User: The target is a Dim1 family protein of the thioredoxin-like superfamily, from Mesangiospermae.

Target sequence: MSYLLPHLHSGWAVDQAILAEEERLVVIRFGHDWDETCMQMDEVLASVAETIKNFAVIYLVDITEVPDFNTMYELYDPSTVMFFFRNKHIMIDLGTGNNNKINWAMKDKQEFIDIVETVYRGARKGRGLVIAPKDYSTKYRY

Starting binder: GLTPEEIIAEFKRLAEELAEIKRLLEKYGAAQFIIAFAERARTHARDEHKFYESIDIDEREARLAQQEIAFLRKQLRLLEERVREAERRARQ

Here is the predicted structure of the unmutated complex.
Amino acid sequence: MSYLLPHLHSGWAVDQAILAEEERLVVIRFGHDWDETCMQMDEVLASVAETIKNFAVIYLVDITEVPDFNTMYELYDPSTVMFFFRNKHIMIDLGTGNNNKINWAMKDKQEFIDIVETVYRGARKGRGLVIAPKDYSTKYRY
Amino acid sequence: GLTPEEIIAEFKRLAEELAEIKRLLEKYGAAQFIIAFAERARTHARDEHKFYESIDIDEREARLAQQEIAFLRKQLRLLEERVREAERRARQ
């Protein structure tokens, strides 16, 4: 399903994609299209992209092709999903202790939509950290 | 933990430090992606300074703010190292 989503091929392209959106959340999956966790996450991302298009845009980034952010965003997990709004990284409290990212394959489409909507609404109010609508601390520990 | 006054002051301090970091990275010709990263961090700190200045900071908000402050402090330390690297390269 990764082939259905736009890819960014350089650090510059990532920065431009983040800057291009004044009113929408930018959602970026860092990882590899061939990775099993990424494949599971990308299936959900591709399935919701049209549903959320009015308030979010989704991009895929290969962390070997684009290593620019690896150290700064600690992209050490097989799959990492991060949120940006108006040139800011928007943090999300998932209950996992890692407020920077979603680093597992979320299987439920509606749960992901709810997260995106929550992040979008919080970011529009000027928040840099939002609380997820569900606590993931016991289910998805990392 | 930090008091509400210390939280507001710390976001302001971080925004000022990150603005200086960006300036130095530009001066020393660092890669564009790291300059953009510094600007993103500066924007985060500046906007949170404005946000927390505008609300009554209760215990819940203070806990969230301290998480953001810890994150931004880590980014500042990483960027300070990148400034030193860029300065060394510029002097050679």
């Amino acid at each position: 399903m990764s082939y259905l989503l736009p890819h960014l091929h350089s650090g510059w392209a990532v920065d431009q994609a983040i800057l291009a959106e004044e009113e929408r959340l930018v959602v970026i999956r860092f990882g590899h299209d061939w990775d099993e966790t990424c494949m599971q996450m990308d299936e959900v991302l591709a399935s919701v992209a049209e549903t959320i298009k009015n308030f979010a845009v989704i991009y895929l980034v290969d962390i070997t092709e684009v290593p620019d952010f690896n150290t700064m965003y600690e992209l050490y997990d097989p799959s990492t999903v991060m949120f940006f709004f108006r040139n800011k990284h928007i943090m999300i409290d998932l209950g996992t202790g890692n407020n920077n990212k979603i680093n597992w394959a979320m299987k439920d489409k509606q749960e992901f939509i709810d997260i995106v909507e929550t992040v979008y609404r919080g970011a529009r109010k000027g928040r840099g950290l939002v609380i997820a609508p569900k606590d993931y601390s016991t289910k998805y520990r990392y | 933990g930090l008091t509400p006054e210390e939280i507001i002051a710390e976001f302001k301090r971080l925004a000022e430090e990150l603005a200086e970091i960006k300036r130095l990275l530009e001066k020393y010709g660092a890669a564009q992606f790291i300059i953009a990263f510094a600007e993103r961090a500066r924007t985060h700190a500046r906007d949170e300074h404005k946000f927390y200045e505008s609300i009554d900071i209760d215990e819940r908000e203070a806990r969230l703010a301290q998480q953001e402050i810890a994150f931004l402090r880590k980014q500042l330390r990483l960027l300070e190292e990148r400034v030193r690297e860029a300065e060394r390269r510029a002097r050679q």

All structures and binding effects here are computed rather than measured, so they may be mistaken.

What happens with F51R and Q67R in the binder?

Reply: The pair is predicted to be severely damaging. In the parent, F51 on helix 2 rests against target R127, and Q67 on helix 3 hydrogen-bonds to target N99. The candidate has no reliable bound pose. Added positive charge near target R127 may be unfavorable, but neither mutation is tested alone.

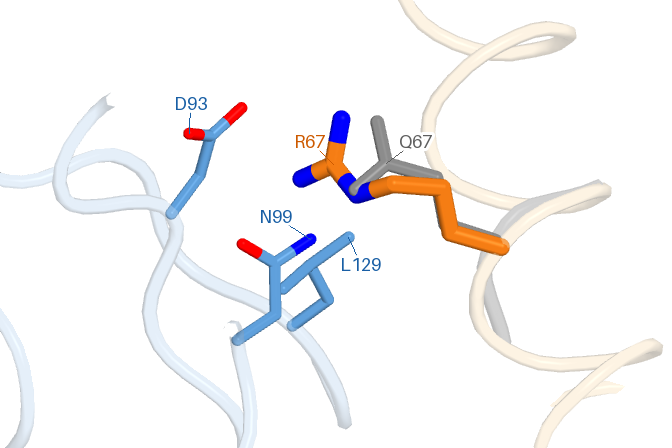
Q67R is overlaid on the parent's pose near target D93, N99 and L129, with the old side chain gray, the new one orange and target residues blue. Each close-up shows one of several predicted models, with close polar atoms joined by dashes; the text goes by what most predictions agree on, which may be fewer bonds.

User: What about F33I?

Reply: F33I is predicted to be advantageous, and this candidate becomes the parent. On helix 2, F33 lies against target D68, whereas I33 meets target G11 and F69. Binder F37 gains contact with target D68 and F69, while binder R40 reaches target I18 and loses its hydrogen bond to target Y73. The bulky phenyl ring may simply fit this spot poorly.

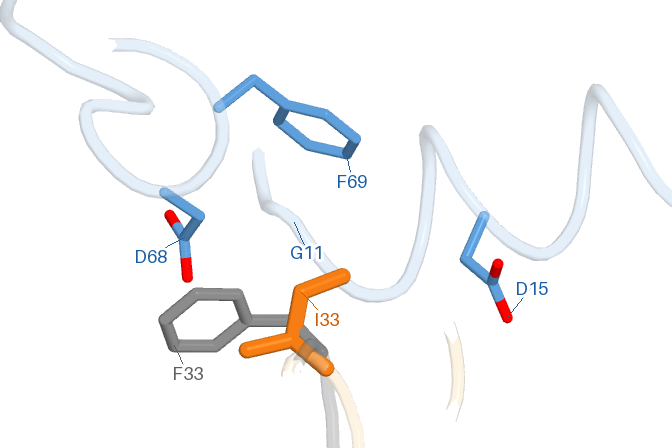
F33I is shown with target G11, D15, D68 and F69.

User: How does L78Q fare?

Reply: It is predicted to be highly damaging. L78 on helix 3 packs against target M72, but glutamine only grazes target T71 and M72. Binder Q75 also loses its hydrogen bond to the target M72 backbone. That methionine seems to need a hydrophobic partner here, and the parent keeps leucine.

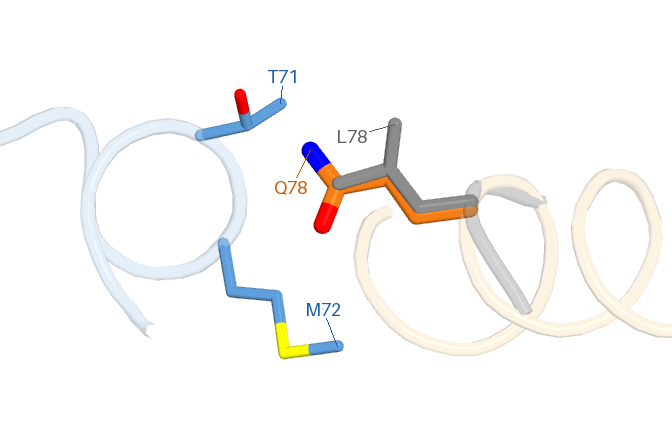
L78Q appears beside target T71 and M72.

User: And R40F with D47E?

Reply: Together they are predicted to be severely damaging. On the parent's helix 2, R40 forms a salt bridge with target D15, hydrogen-bonds to target N87 and touches target I18, F84 and K88. Binder D47 pairs with that same lysine. The candidate cannot be placed with confidence. Phenylalanine cannot replace arginine's polar bonds, a plausible cause, though D47E may contribute.

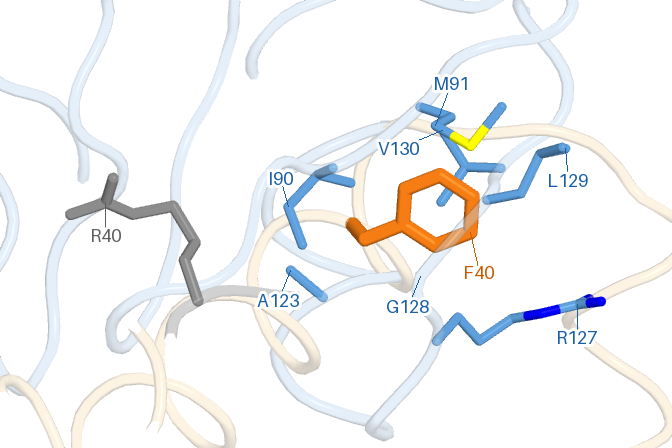
R40F is overlaid on the parent's pose, with target M91, R127, G128 and L129 among the residues drawn.

User: What if R40F comes with F51N?

Reply: This is also predicted to be very damaging, and no dependable pose emerges. The candidate gives up both the arginine that pairs with target D15 and the ring that covers target R127. Either loss could matter.

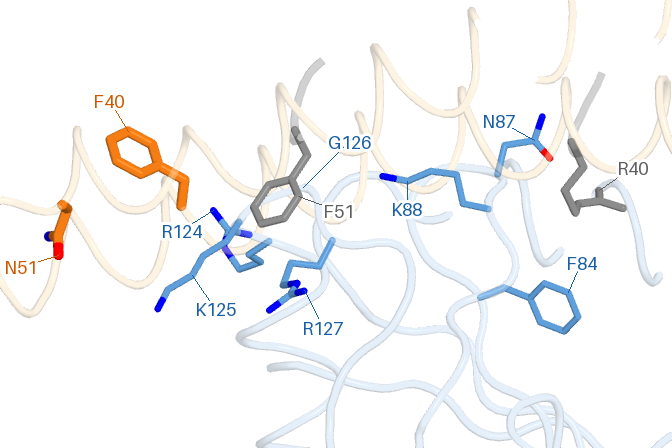
R40F and F51N are overlaid on the parent's pose near target F84, N87, K88 and R127.

User: What do E61K and E68K do?

Reply: They are predicted to be strongly damaging. On helix 3, E61 forms a salt bridge with target R127, and E68 sits against target M91, G128 and L129. With both charges reversed, the binder's placement is uncertain. Repulsion from target R127 is a reasonable guess.

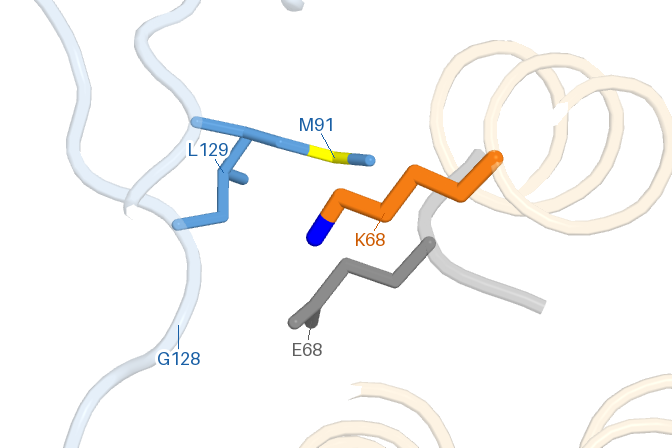
E68K is shown with target M91, G128 and L129.

User: How about I33S and L64I?

Reply: These are predicted to be tolerated, with no clear change, so the parent stays. S33 trades packing against target G11 and F69 for a hydrogen bond to target D68. Binder F37 loses contact with target D68 and F69, and binder R40 switches its hydrogen bond from target N87 to Y73. On helix 3, I64 touches target L129 and I131 just as leucine does. The gains and losses may cancel.

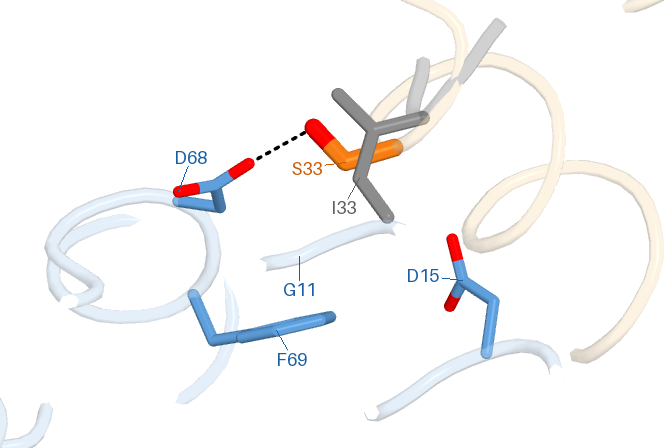
I33S appears among target G11, D15, D68 and F69.

User: And I33H with F71D?

Reply: The combination is predicted to be tolerated, without displacing the parent. H33 leaves target G11, keeps target F69 and hydrogen-bonds to the target D68 backbone. On helix 3, F71 spans target H89, M91 and N100, while aspartate retains only M91. New hydrogen bonds, including one from binder H44 to the target H89 backbone, may compensate.

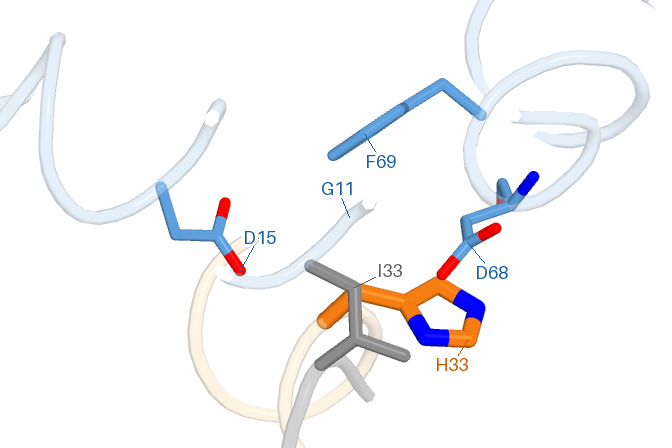
I33H is shown with target G11, D15, D68 and F69.

User: What comes of T43V and E48Q?

Reply: This candidate is predicted to be advantageous and becomes the parent, carrying F33I along. Both positions are on helix 2. V43 rests against target K88 as threonine does, and Q48 keeps glutamate's hydrogen bond to the target G128 backbone, with less packing there. Binder F51 and Q67 gain contact with target G126 and L129, respectively, while binder R40 and H44 lose target K88 and M91. Valine may suit the lysine's hydrocarbon stem, and a neutral amide may suit the backbone, but neither mutation can be credited alone.

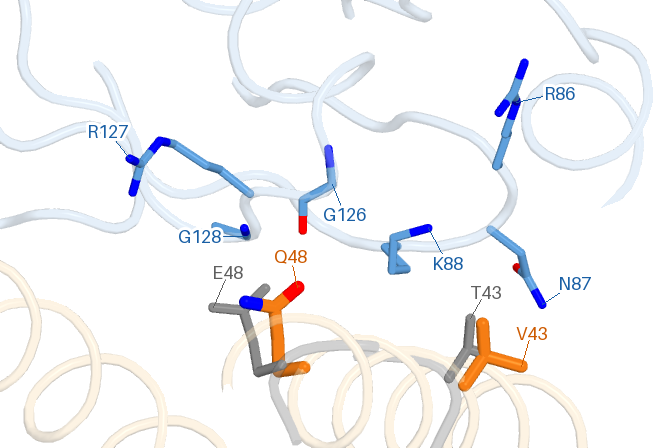
E48Q and T43V are shown near target N87, K88, R127 and G128.

User: What is the effect of L64M?

Reply: It is predicted to be tolerated, a neutral swap that is not kept. Methionine contacts target L129 and I131 as leucine does, suggesting that this hydrophobic patch accepts several nonpolar shapes.

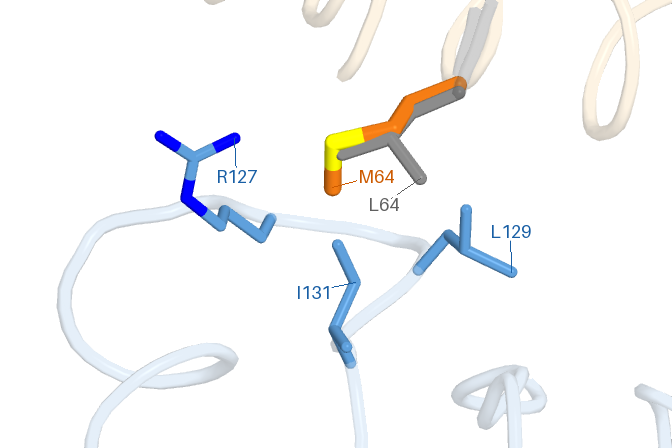
L64M appears beside target R127, L129 and I131.

User: How do F37Y and R40G fare?

Reply: They are predicted to be damaging. On helix 2, F37 touches target D68, F69, M72 and Y73, while tyrosine keeps only M72 and Y73. G40 merely brushes target N87, giving up arginine's salt bridge to target D15, its hydrogen bond and its packing. That loss is a likely cause, although the tyrosine may share responsibility.

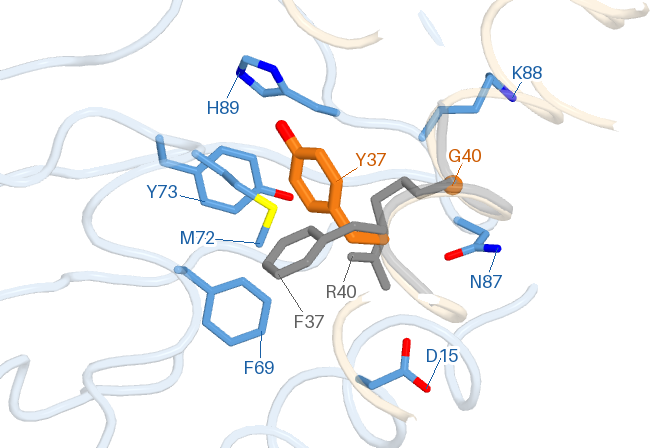
R40G and F37Y are shown with target D15, F69, M72, Y73 and N87.

User: What about A36S with E61S?

Reply: The pair is predicted to be tolerated, leaving the parent in place. A36 on helix 2 hardly reaches target D15, whereas serine hydrogen-bonds to it. S61 loses the salt bridge to target R127. Either that bridge is dispensable or the new bond offsets its loss.

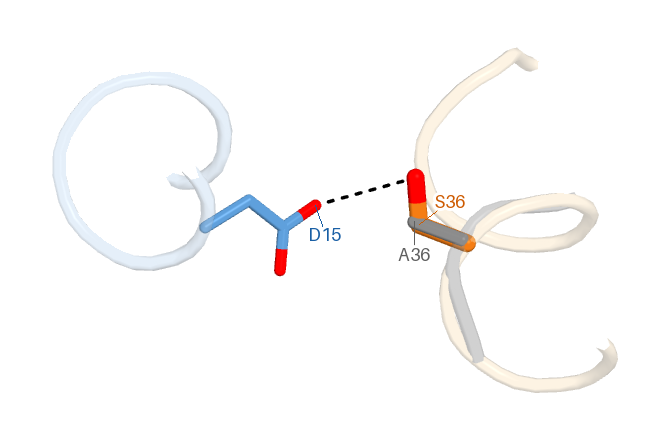
A36S is shown next to target D15.

User: And I33M?

Reply: Methionine is predicted to be tolerated, about level with the parent, which keeps isoleucine. M33 preserves the contacts with target G11 and F69 and extends to target D15, with no evident benefit.

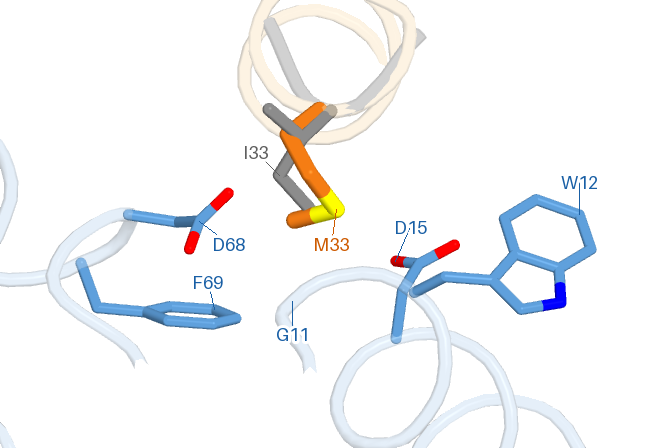
I33M appears among target G11, W12, D15, D68 and F69.

User: What does F71M do?

Reply: This mutation is predicted to be tolerated and is not carried forward. M71 holds on to target M91 and N100 but loses target H89, whose backbone now hydrogen-bonds to binder H44. Binder Q75 trades its hydrogen bond to target M72 for packing. An aromatic ring appears optional at binder position 71.

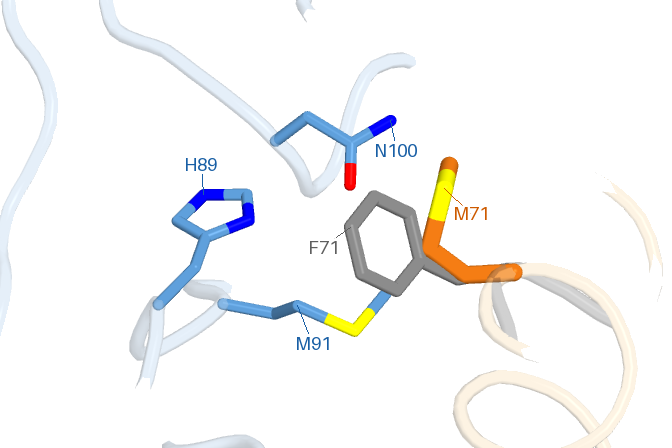
F71M is shown with target H89, M91 and N100.

User: How about I33S together with K74H?

Reply: With little overall change, they are predicted to be tolerated, and the parent stands. S33 again exchanges target G11 and F69 for a hydrogen bond to target D68. On helix 3, H74 replaces lysine's salt bridge to target E74 with a hydrogen bond and packing, which may be an adequate substitute.

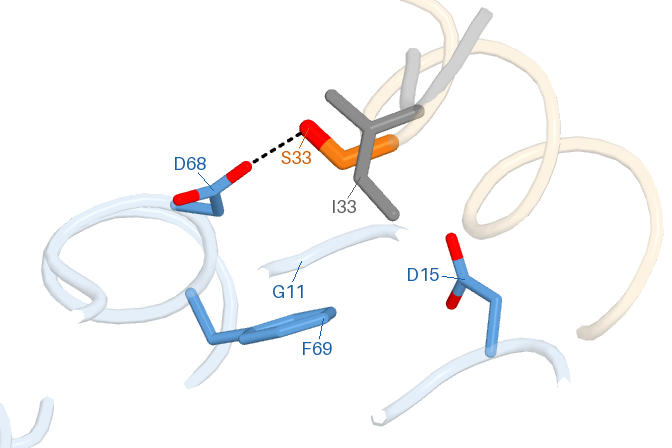
I33S is drawn near target G11, D15, D68 and F69.

User: What happens with L64E and Q75L?

Reply: The candidate is predicted to be severely damaging to binding, and it has no trustworthy pose. On the parent's helix 3, L64 lies against target L129 and I131, and Q75 hydrogen-bonds to the target M72 backbone. A charge on that hydrophobic patch could be costly, as could losing the bond, and this pair cannot separate the two.

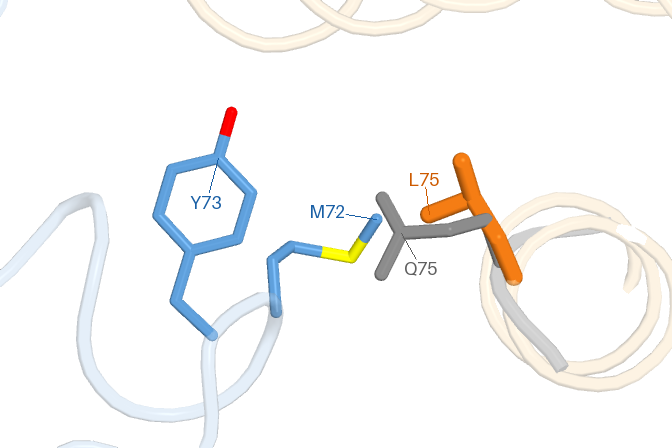
Q75L is overlaid on the parent's pose beside target M72 and Y73.

User: And R40Y with R60H?

Reply: These are predicted to be highly damaging. In the parent, R40 bonds to target D15 and N87, and R60 on helix 3 leans on target I131. No convincing complex is modelled for the candidate. Tyrosine cannot supply the salt bridge and may crowd the site, though R60H could also play a part.

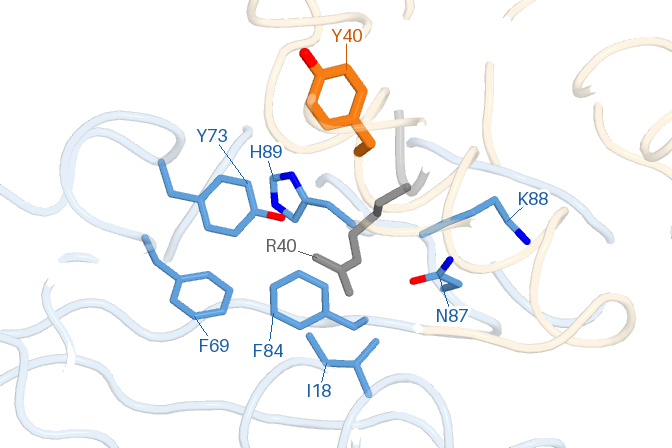
R40Y is overlaid on the parent's pose near target I18, Y73, F84 and N87.

User: What about Q75L alone?

Reply: By itself it is predicted to be tolerated, with no gain over the parent. Leucine replaces the backbone hydrogen bond with packing against the same target residue, M72. This points to L64E as the main problem in the earlier pair.

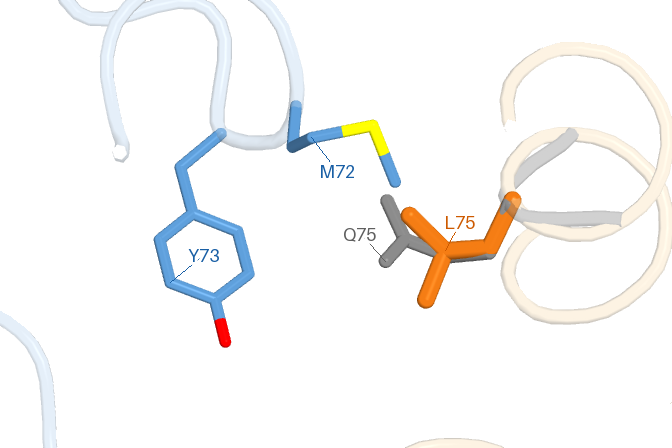
Q75L is shown beside target M72 and Y73.

User: Which design is best overall, and what does this target want from a binder?

Reply: The best carries F33I, T43V and E48Q, which together are predicted to be highly advantageous over the starting binder, with a confidently modelled interface.

Final binder: GLTPEEIIAEFKRLAEELAEIKRLLEKYGAAQIIIAFAERARVHARDQHKFYESIDIDEREARLAQQEIAFLRKQLRLLEERVREAERRARQ

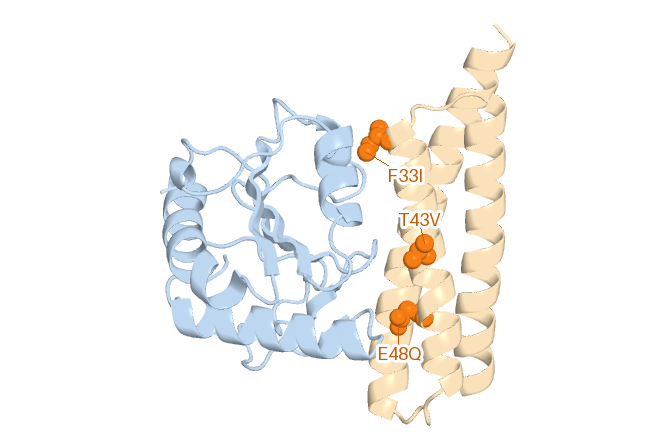
The whole final complex shows the target in pale blue and the binder in pale orange, with side chains that differ from the start as orange spheres.

The predictions favor an interface built on binder helices 2 and 3, with arginine at position 40 reaching target D15 and N87. Every candidate that replaces it does worse, although each has a second mutation. They also favor hydrophobic side chains on the target's nonpolar patches: binder F37 and L78 around target M72, and leucine, isoleucine or methionine at binder position 64 against target L129 and I131.

At binder position 33, isoleucine is favored over phenylalanine, and methionine does about as well, as do serine and histidine in paired mutations. Binder V43 and Q48 are favored together, facing target K88 and G128. Binder positions 71, 74 and 75 leave room for variation.

The predictions argue against glutamine at binder position 78 and, by inference, an acid at 64. Less certainly, since the evidence comes from pairs, they argue against replacing binder F51 or adding positive charge near target R127.